Substitutions in a minibinder against a bacterial methyltransferase type 12 domain-containing protein

The target was a bacterial methyltransferase type 12 domain-containing protein, possibly a single domain of it: MKSSLELKEMYGKKYVDNYENHSPIRLERLVSYFSLNNTHVAVDFACGNGMLMEYVAPQVKEYIGVDFSEFFIDSANNRKNRLGIANAKFVHSEIENFCQTHKKIFDVGFAMDFSGHVYDKEWVKILNNIRASLKVNGKLYLHRRLVFGLTNLGYYRITIH

The starting minibinder was: MTELEEIARDAKLIAEAFLANGDDPVSVTLPLEIDDEVLEELKEEVAAVTDLDFDVRYDEETQEVIFRFDKRRLR

Here is the predicted structure of the unmutated complex.
């Protein structure tokens, strides 16, 4: 098992490079795979510059993006305003803090770009917080960092019974 | 570590997080086209990383691999 520092070094640059290599066509195909509807309140954890918003917000009641980077949140708000997307908002927060004040709210969550920089224990703790923010029958779409090589964008869908 | 090993580890970690929240069972679904040989390798890789009760199946209609985890049953 790699250290937190080793994981950060492995996935810092690689995640930025991979994210920048995504095309609108890949995102359109990915979103067609999600089960979304206009009654959903959706949350996008580690939302970055809000690229997923363009595809998710038109299909849901409300889209909320969360990122710890003020730079990304500012960029995401500029994107929202430029595109005229009224049902989106962006929150500058750490994921754990956000989830502590948002319990059982979201119908669907996305965690598409944050997994590569933490120990497994920290990863599990973050997932616990995300689960608590979802409604009982909520869905989570989670990017797996190595699955990109096996699928177009690689994601896990988690279902509870 | 191979991609199959990493997939198995991820599925297990995700499932553990949700089981710890009181969910049971938990399914983790991955859109991935595989054959029977790869499916058996995935079962072996999951068995290697968890004591949870689990099943791995492939849905040919949706081209998805489905990992299902339950809390360990008492004997």
């Amino acid at each position: 098992m790699k250290s937190s520092l080793e994981l950060k070094e492995m996935y810092g640059k690689k995640y930025v490079d991979n994210y920048e290599n995504h095309s609108p066509i890949r995102l359109e195909r990915l979103v067609s795979y999600f089960s979304l509807n206009n009654t959903h309140v959706a949350v996008d954890f580690a939302c970055g510059n809000g690229m997923l918003m363009e595809y998710v917000a038109p299909q849901v009641k409300e889209y909320i993006g969360v990122d710890f980077s003020e730079f990304f949140i500012d960029s995401a708000n500029n994107r929202k305003n430029r595109l005229g997307i009224a049902n989106a908002k962006f929150v500058h927060s750490e994921i754990e803090n956000f989830c502590q004040t948002h319990k059982k709210i979201f119908d669907v969550g996305f965690a598409m770009d944050f997994s590569g920089h933490v120990y497994d224990k920290e990863w599990v703790k973050i997932l616990n917080n995300i689960r608590a923010s979802l409604k009982v029958n909520g869905k989570l779409y989670l990017h797996r960092r190595l699955v990109f090589g096996l699928t177009n964008l690689g994601y896990y869908r988690i279902t509870i019974h | 570590m191979t991609e199959l090993e990493e997939i198995a580890r991820d599925a297990k970690l995700i499932a553990e997080a949700f089981l710890a929240n009181g969910d049971d069972p938990v399914s983790v679904t991955l859109p991935l086209e595989i054959d029977d040989e790869v499916l058996e390798e995935l079962k072996e890789e999951v068995a290697a990383v968890t004591d949870l009760d689990f099943d791995v199946r492939y849905d040919e209609e949706t081209q998805e691999v489905i990992f299902r985890f339950d809390k360990r049953r008492l004997r």

All structures and binding effects described here were predicted by computation, and none was measured.

The first design made Asp10Asn in the binder's first helix, where aspartate had formed a salt bridge with target Arg144 and a hydrogen bond with Tyr156. In the prediction, this variant seemed to bind more strongly than the starting sequence. Asparagine hydrogen-bonded to both target residues, suggesting that the site needed a polar partner more than a charge. This design became the parent sequence.

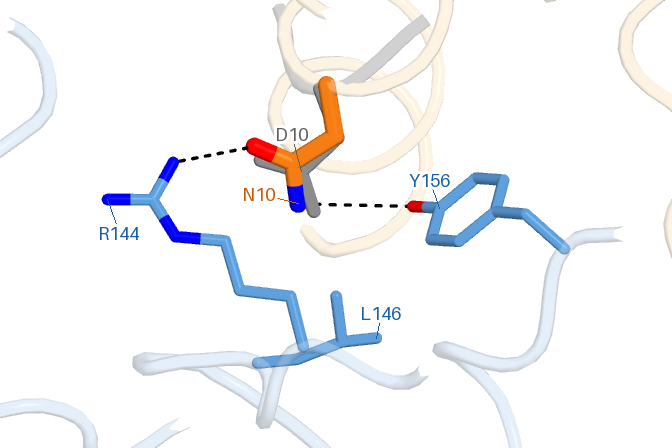
Asp10Asn, with the old side chain gray, the new one orange, and target Arg144, Leu146 and Tyr156 blue. The close-ups each come from a single predicted structure, whose polar contacts are dashed; the text goes by what most predictions agree on, which may be fewer bonds.

Leu13Phe replaced a leucine on the same helix that had rested against target Asp120 and Val124. Its predicted binding trailed that of the parent sequence. Phenylalanine kept only the Asp120 contact, and binder Arg9 lost its salt bridge to that residue. The rigid ring probably fitted poorly against the target helix, and it was dropped.

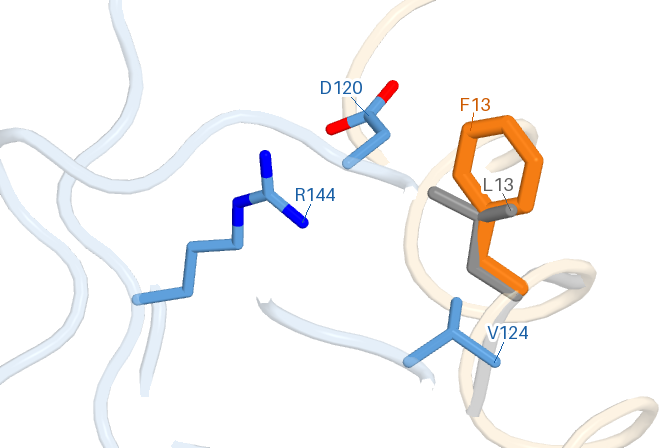
Leu13Phe with target Asp120, Val124 and Arg144.

Met1Tyr+Ala17Ile changed the binder's first residue, which had touched target Phe148, and a helix alanine lying against target Leu127. The pair was predicted to leave an about equally good binder, and was not kept. Tyrosine found no stable contact, while isoleucine reached target Val124, Leu127 and Asn128. Binder Leu13 lost its contacts with target Asp120 and Val124, so gains and losses may have cancelled.

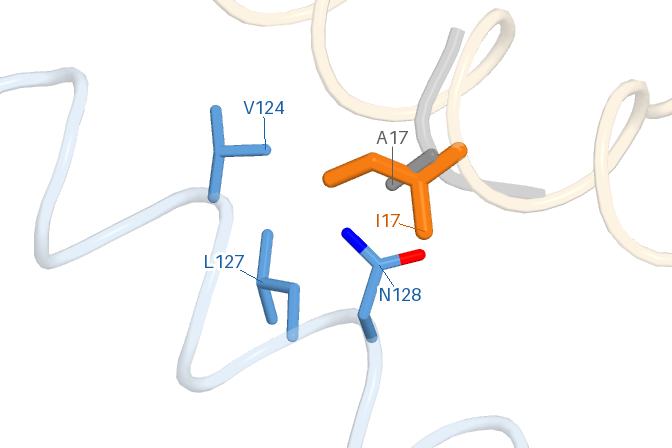
Ala17Ile with target Val124, Leu127 and Asn128.

Asp24His altered a binder loop residue that had only grazed target His161. The mutant was expected to bind far more avidly than the parent sequence. Histidine lay against target Val136, Ile160 and His161 and hydrogen-bonded to the His161 backbone. Its ring probably covered this partly nonpolar patch as a short carboxylate could not. The substitution was carried forward.

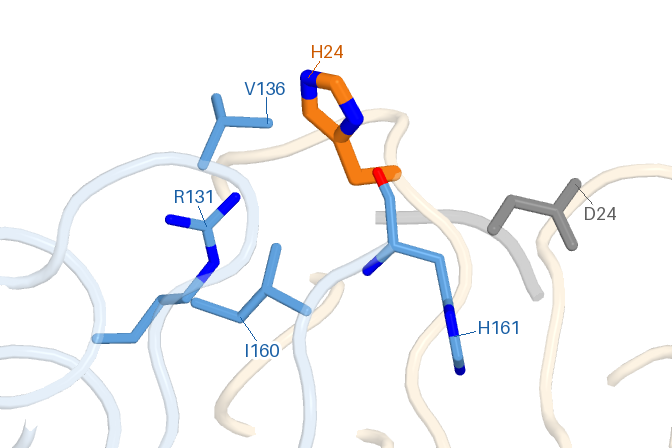
Asp24His with target Arg131, Val136, Ile160 and His161.

Ala17Leu enlarged the helix alanine, which now touched target Val124 and Leu127 and hydrogen-bonded through its backbone to Asn128. The variant appeared in the model to bind far less strongly than the parent sequence and was discarded. Leucine touched Leu127 and Asn128 but not Val124, and the hydrogen bonds from binder positions 17 and 21 to Asn128 disappeared. Shape may have mattered more than size, since the earlier design containing isoleucine had held level.

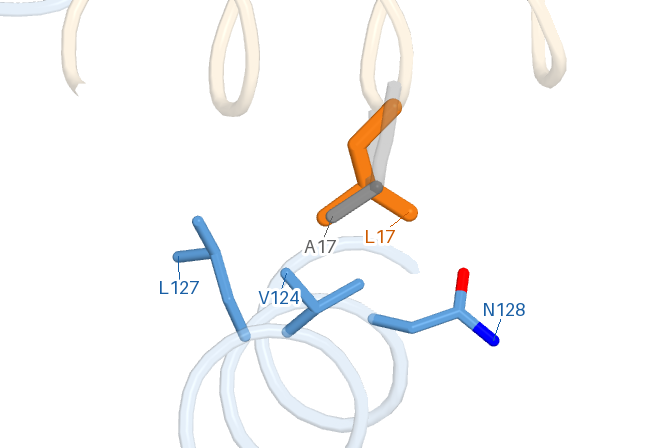
Ala17Leu with target Val124, Leu127 and Asn128.

Glu6Leu+Ala17Val changed that alanine along with a helix glutamate that had touched target Leu146 and Val147 and hydrogen-bonded to the backbone of Val147 and Phe148. Computed binding fell far behind that of the parent sequence, which was retained. Leucine, unable to make those hydrogen bonds, kept only Leu146, while valine met target Val124, Leu127, Asn128 and Arg131. Either the lost bonds or altered helix packing could have been responsible.

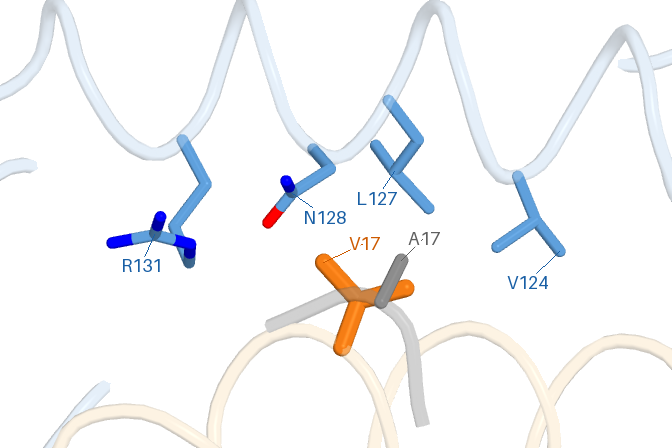
Ala17Val with target Val124, Leu127, Asn128 and Arg131.

Leu13Met replaced the leucine then lying against target Asp120, Trp123 and Val124. The swap was predicted to leave binding about as strong, and the parent sequence stood. Methionine touched the same residues, so a flexible nonpolar chain apparently served as well as leucine.

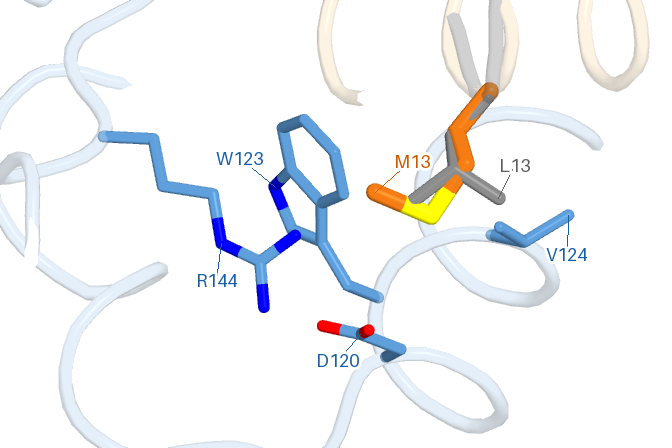
Leu13Met with target Asp120, Trp123, Val124 and Arg144.

Glu6Arg+Arg68His replaced the glutamate that held the target loop at Val147 and Phe148, and an arginine in the binder's third strand that leaned on target His161. The mutant was expected to bind less avidly than the parent sequence and was set aside. Binder Arg6 touched target Leu146 and Phe148 without the backbone hydrogen bonds, and binder His68 scarcely reached His161. The loop may have preferred a hydrogen-bond acceptor, although the two effects were not separated.

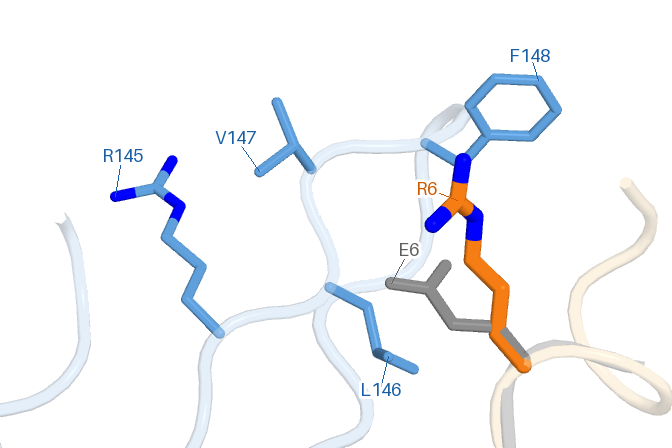
Glu6Arg with target Arg145, Leu146, Val147 and Phe148.

Ile34Val shortened a binder loop residue that had no lasting contact with the target. As modelled, the variant seemed to bind about as strongly as the parent sequence. Valine also stayed clear of the target, which probably explained the indifference, and it was not adopted.

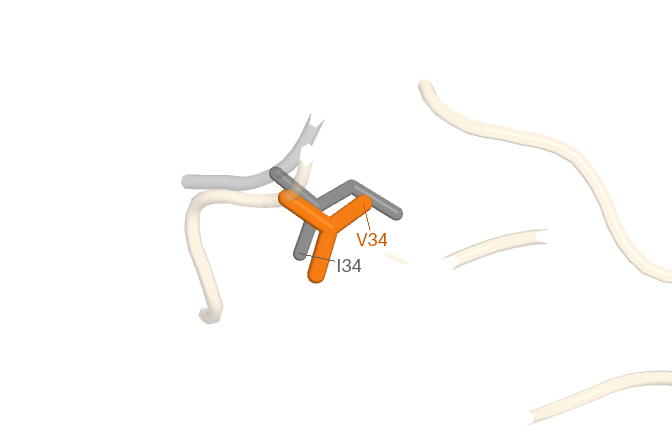
Ile34Val, with no target residue near enough to draw.

Asn10Glu+His24Pro changed the asparagine that touched target Trp123 and bonded to Arg144 and Tyr156, and the histidine covering target Val136, Ile160 and His161. Predicted binding lagged far behind that of the parent sequence, and neither was kept. Glutamate made a salt bridge with Arg144 and a hydrogen bond with Trp123, but none with Tyr156. Proline merely rested on His161. Losing the histidine contacts plausibly hurt, and restoring a charge at binder position 10 may also have contributed.

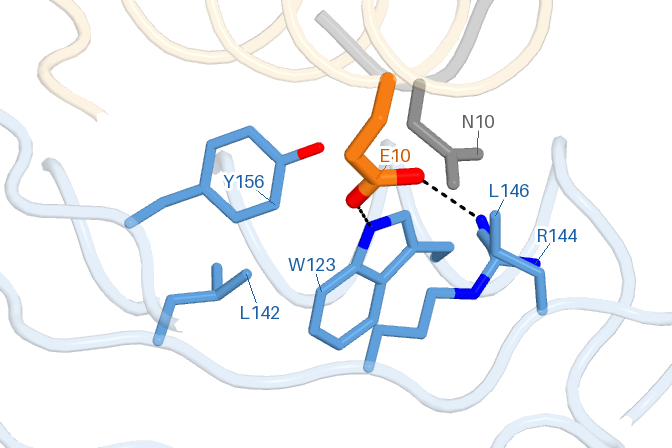
Asn10Glu with target Trp123, Leu142, Arg144, Leu146 and Tyr156.

Met1Leu+Glu64Gly replaced the methionine beside target Phe148 and a third-strand glutamate that had a hydrogen bond to target Tyr33 and a salt bridge with Arg157. Together they were predicted to make a weaker binder, and were dropped. Leucine only brushed Phe148, and glycine held no stable contact. The missing polar bonds were a plausible cost, as was glycine's flexibility within a strand, but neither substitution was tested alone.

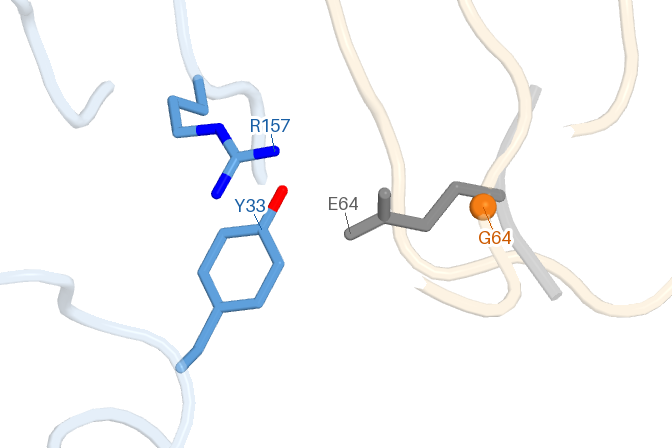
Glu64Gly with target Tyr33 and Arg157.

Phe18Ile changed a helix residue whose ring had nestled among target Arg131, Leu134, Leu140, Ile158 and Ile160. The mutant was expected to bind less avidly than the parent sequence. Isoleucine retained only Arg131 and Ile160, probably being too short to fill the hydrophobic pocket. Phenylalanine stayed.

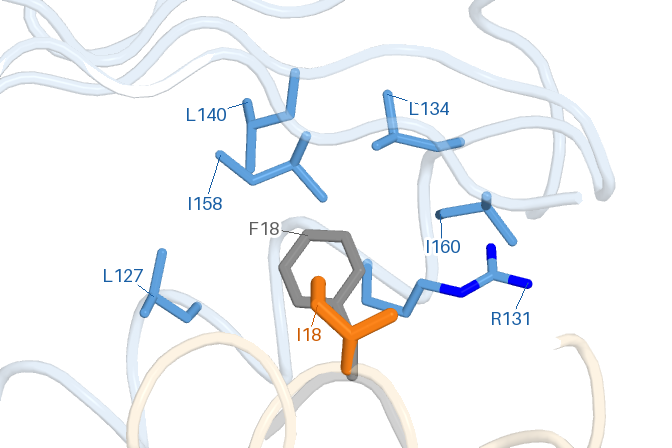
Phe18Ile with target Leu127, Arg131, Leu134, Leu140, Ile158 and Ile160.

Leu13Met+Gly22Asp changed the leucine against target Asp120, Trp123 and Val124 and a loop glycine in faint contact with target Arg131. The variant appeared in the prediction to bind more strongly than the parent sequence. Methionine preserved the leucine's contacts, while aspartate formed salt bridges with target Lys104 and Arg131. Because Leu13Met alone had been neutral in the same parent sequence, the gain probably came from this charge pairing. Both substitutions were carried forward.

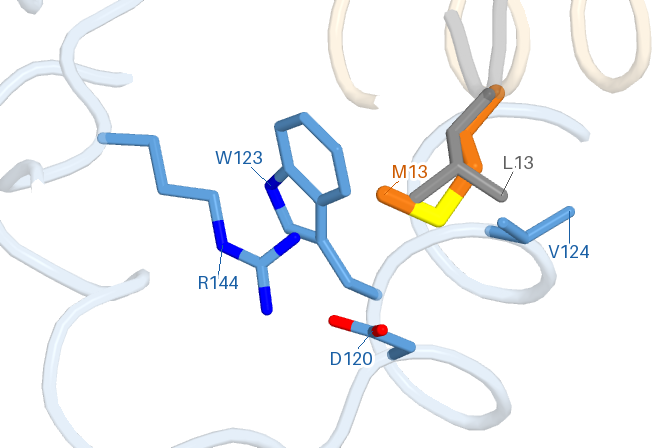
Leu13Met with target Asp120, Trp123, Val124 and Arg144.

Phe18Tyr added a hydroxyl to the ring seated among target Arg131, Leu134, Leu140, Ile158 and Ile160. Computed binding fell far short of that of the parent sequence, and the design was discarded. Tyrosine kept all those contacts except Leu134, and binder Asp22 lost its salt bridge to target Lys104. Burying a polar group in a largely nonpolar pocket was probably costly.

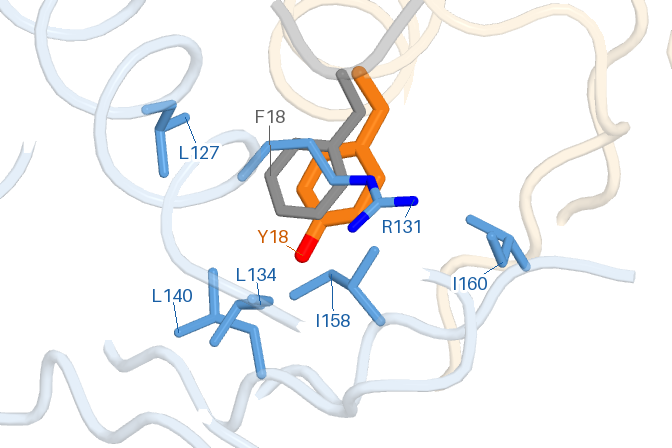
Phe18Tyr with target Leu127, Arg131, Leu134, Leu140, Ile158 and Ile160.

Glu16Asp shortened a residue of the binder's first helix that had no persistent target contact. The exchange was predicted to leave an about equally good binder and was not kept. Aspartate found no partner either, presumably preserving the same charge outside the interface.

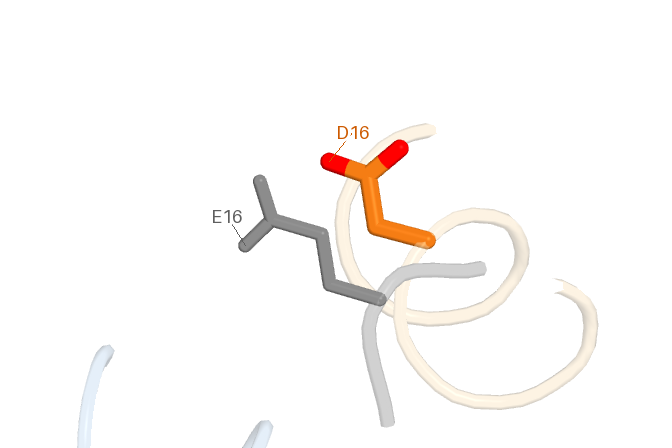
Glu16Asp, with no target residue near enough to draw.

Ile34Val was tried again in the updated parent sequence, where the isoleucine still lay away from the target. The mutant was expected to bind much as the parent sequence did. Valine again made no lasting contact and was not adopted. Binder Asp22 lost its bridge to target Lys104 without evident cost, suggesting that this particular pairing was dispensable.

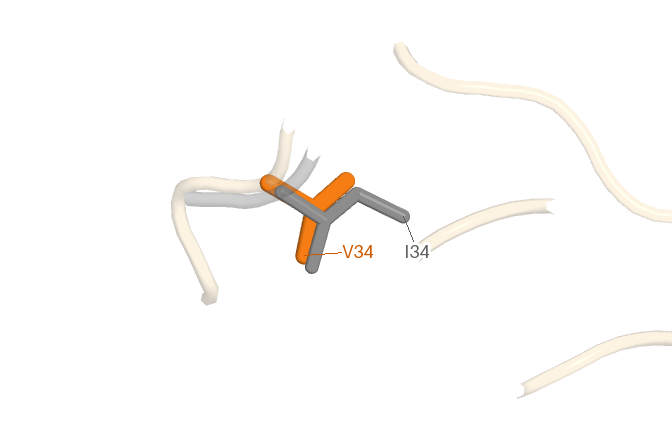
Ile34Val, without any target residue close enough to show.

Ala17Val+Ser27Val changed the alanine against target Val124, Leu127 and Asn128, and a first-strand serine that paired with the backbone of target Thr159 and hydrogen-bonded to His161. In the model, the variant seemed to bind far less strongly than the parent sequence, and it was dropped. Binder Val17 lost the Val124 contact and the Asn128 hydrogen bond, while binder Val27 kept the backbone pairing but lost the His161 hydrogen bond. Both designs containing Ala17Val fared badly, which cast suspicion on it without isolating it.

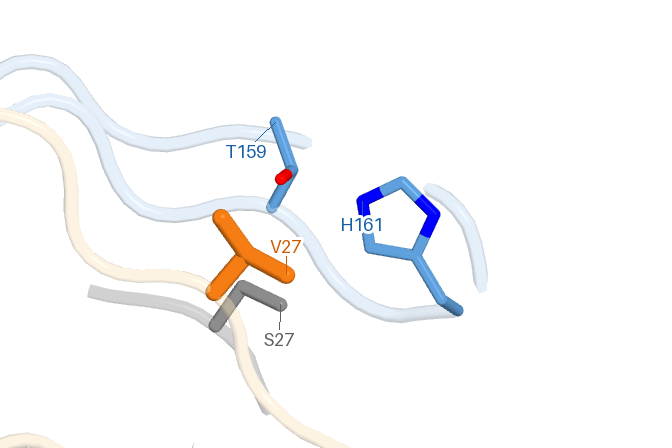
Ser27Val with target Thr159 and His161.

The best design overall was Asp10Asn+Leu13Met+Gly22Asp+Asp24His, which had a confidently modelled interface and was predicted to bind far better than the start: MTELEEIARNAKMIAEAFLANDDHPVSVTLPLEIDDEVLEELKEEVAAVTDLDFDVRYDEETQEVIFRFDKRRLR

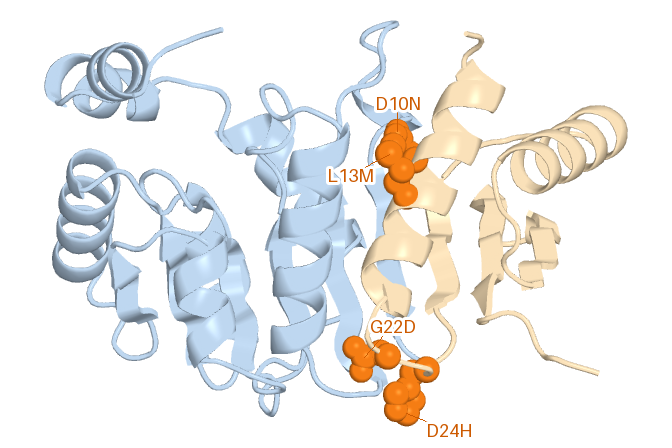
The final complex, with the target pale blue, the binder pale orange and the side chains that differ from the start as orange spheres.

The predictions favored a binder that laid a helix across the target's nonpolar surface and paired its backbone, at Pro25, Ser27 and Thr29, with target His161, Thr159 and Arg157. On the helix, binder Ile14 lay against target Trp123, Leu142, Tyr156 and Ile158. Binder position 18 preferred phenylalanine to isoleucine or tyrosine, and position 13 accepted leucine or methionine but did worse with phenylalanine. Alanine was safest at position 17, where leucine was strongly disfavored, valine was suspect and isoleucine was tolerated in one paired design.

Around that core, the predictions favored a neutral amide at binder position 10 for target Arg144 and Tyr156, an aspartate at 22 near target Arg131, and a histidine at 24 against target Val136, Ile160 and His161. They also supported keeping the polar contacts of binder Glu6, Ser27 and Glu64, although that evidence came only from paired substitutions. Conservative changes outside the interface, at binder positions 16 and 34, offered no predicted gain.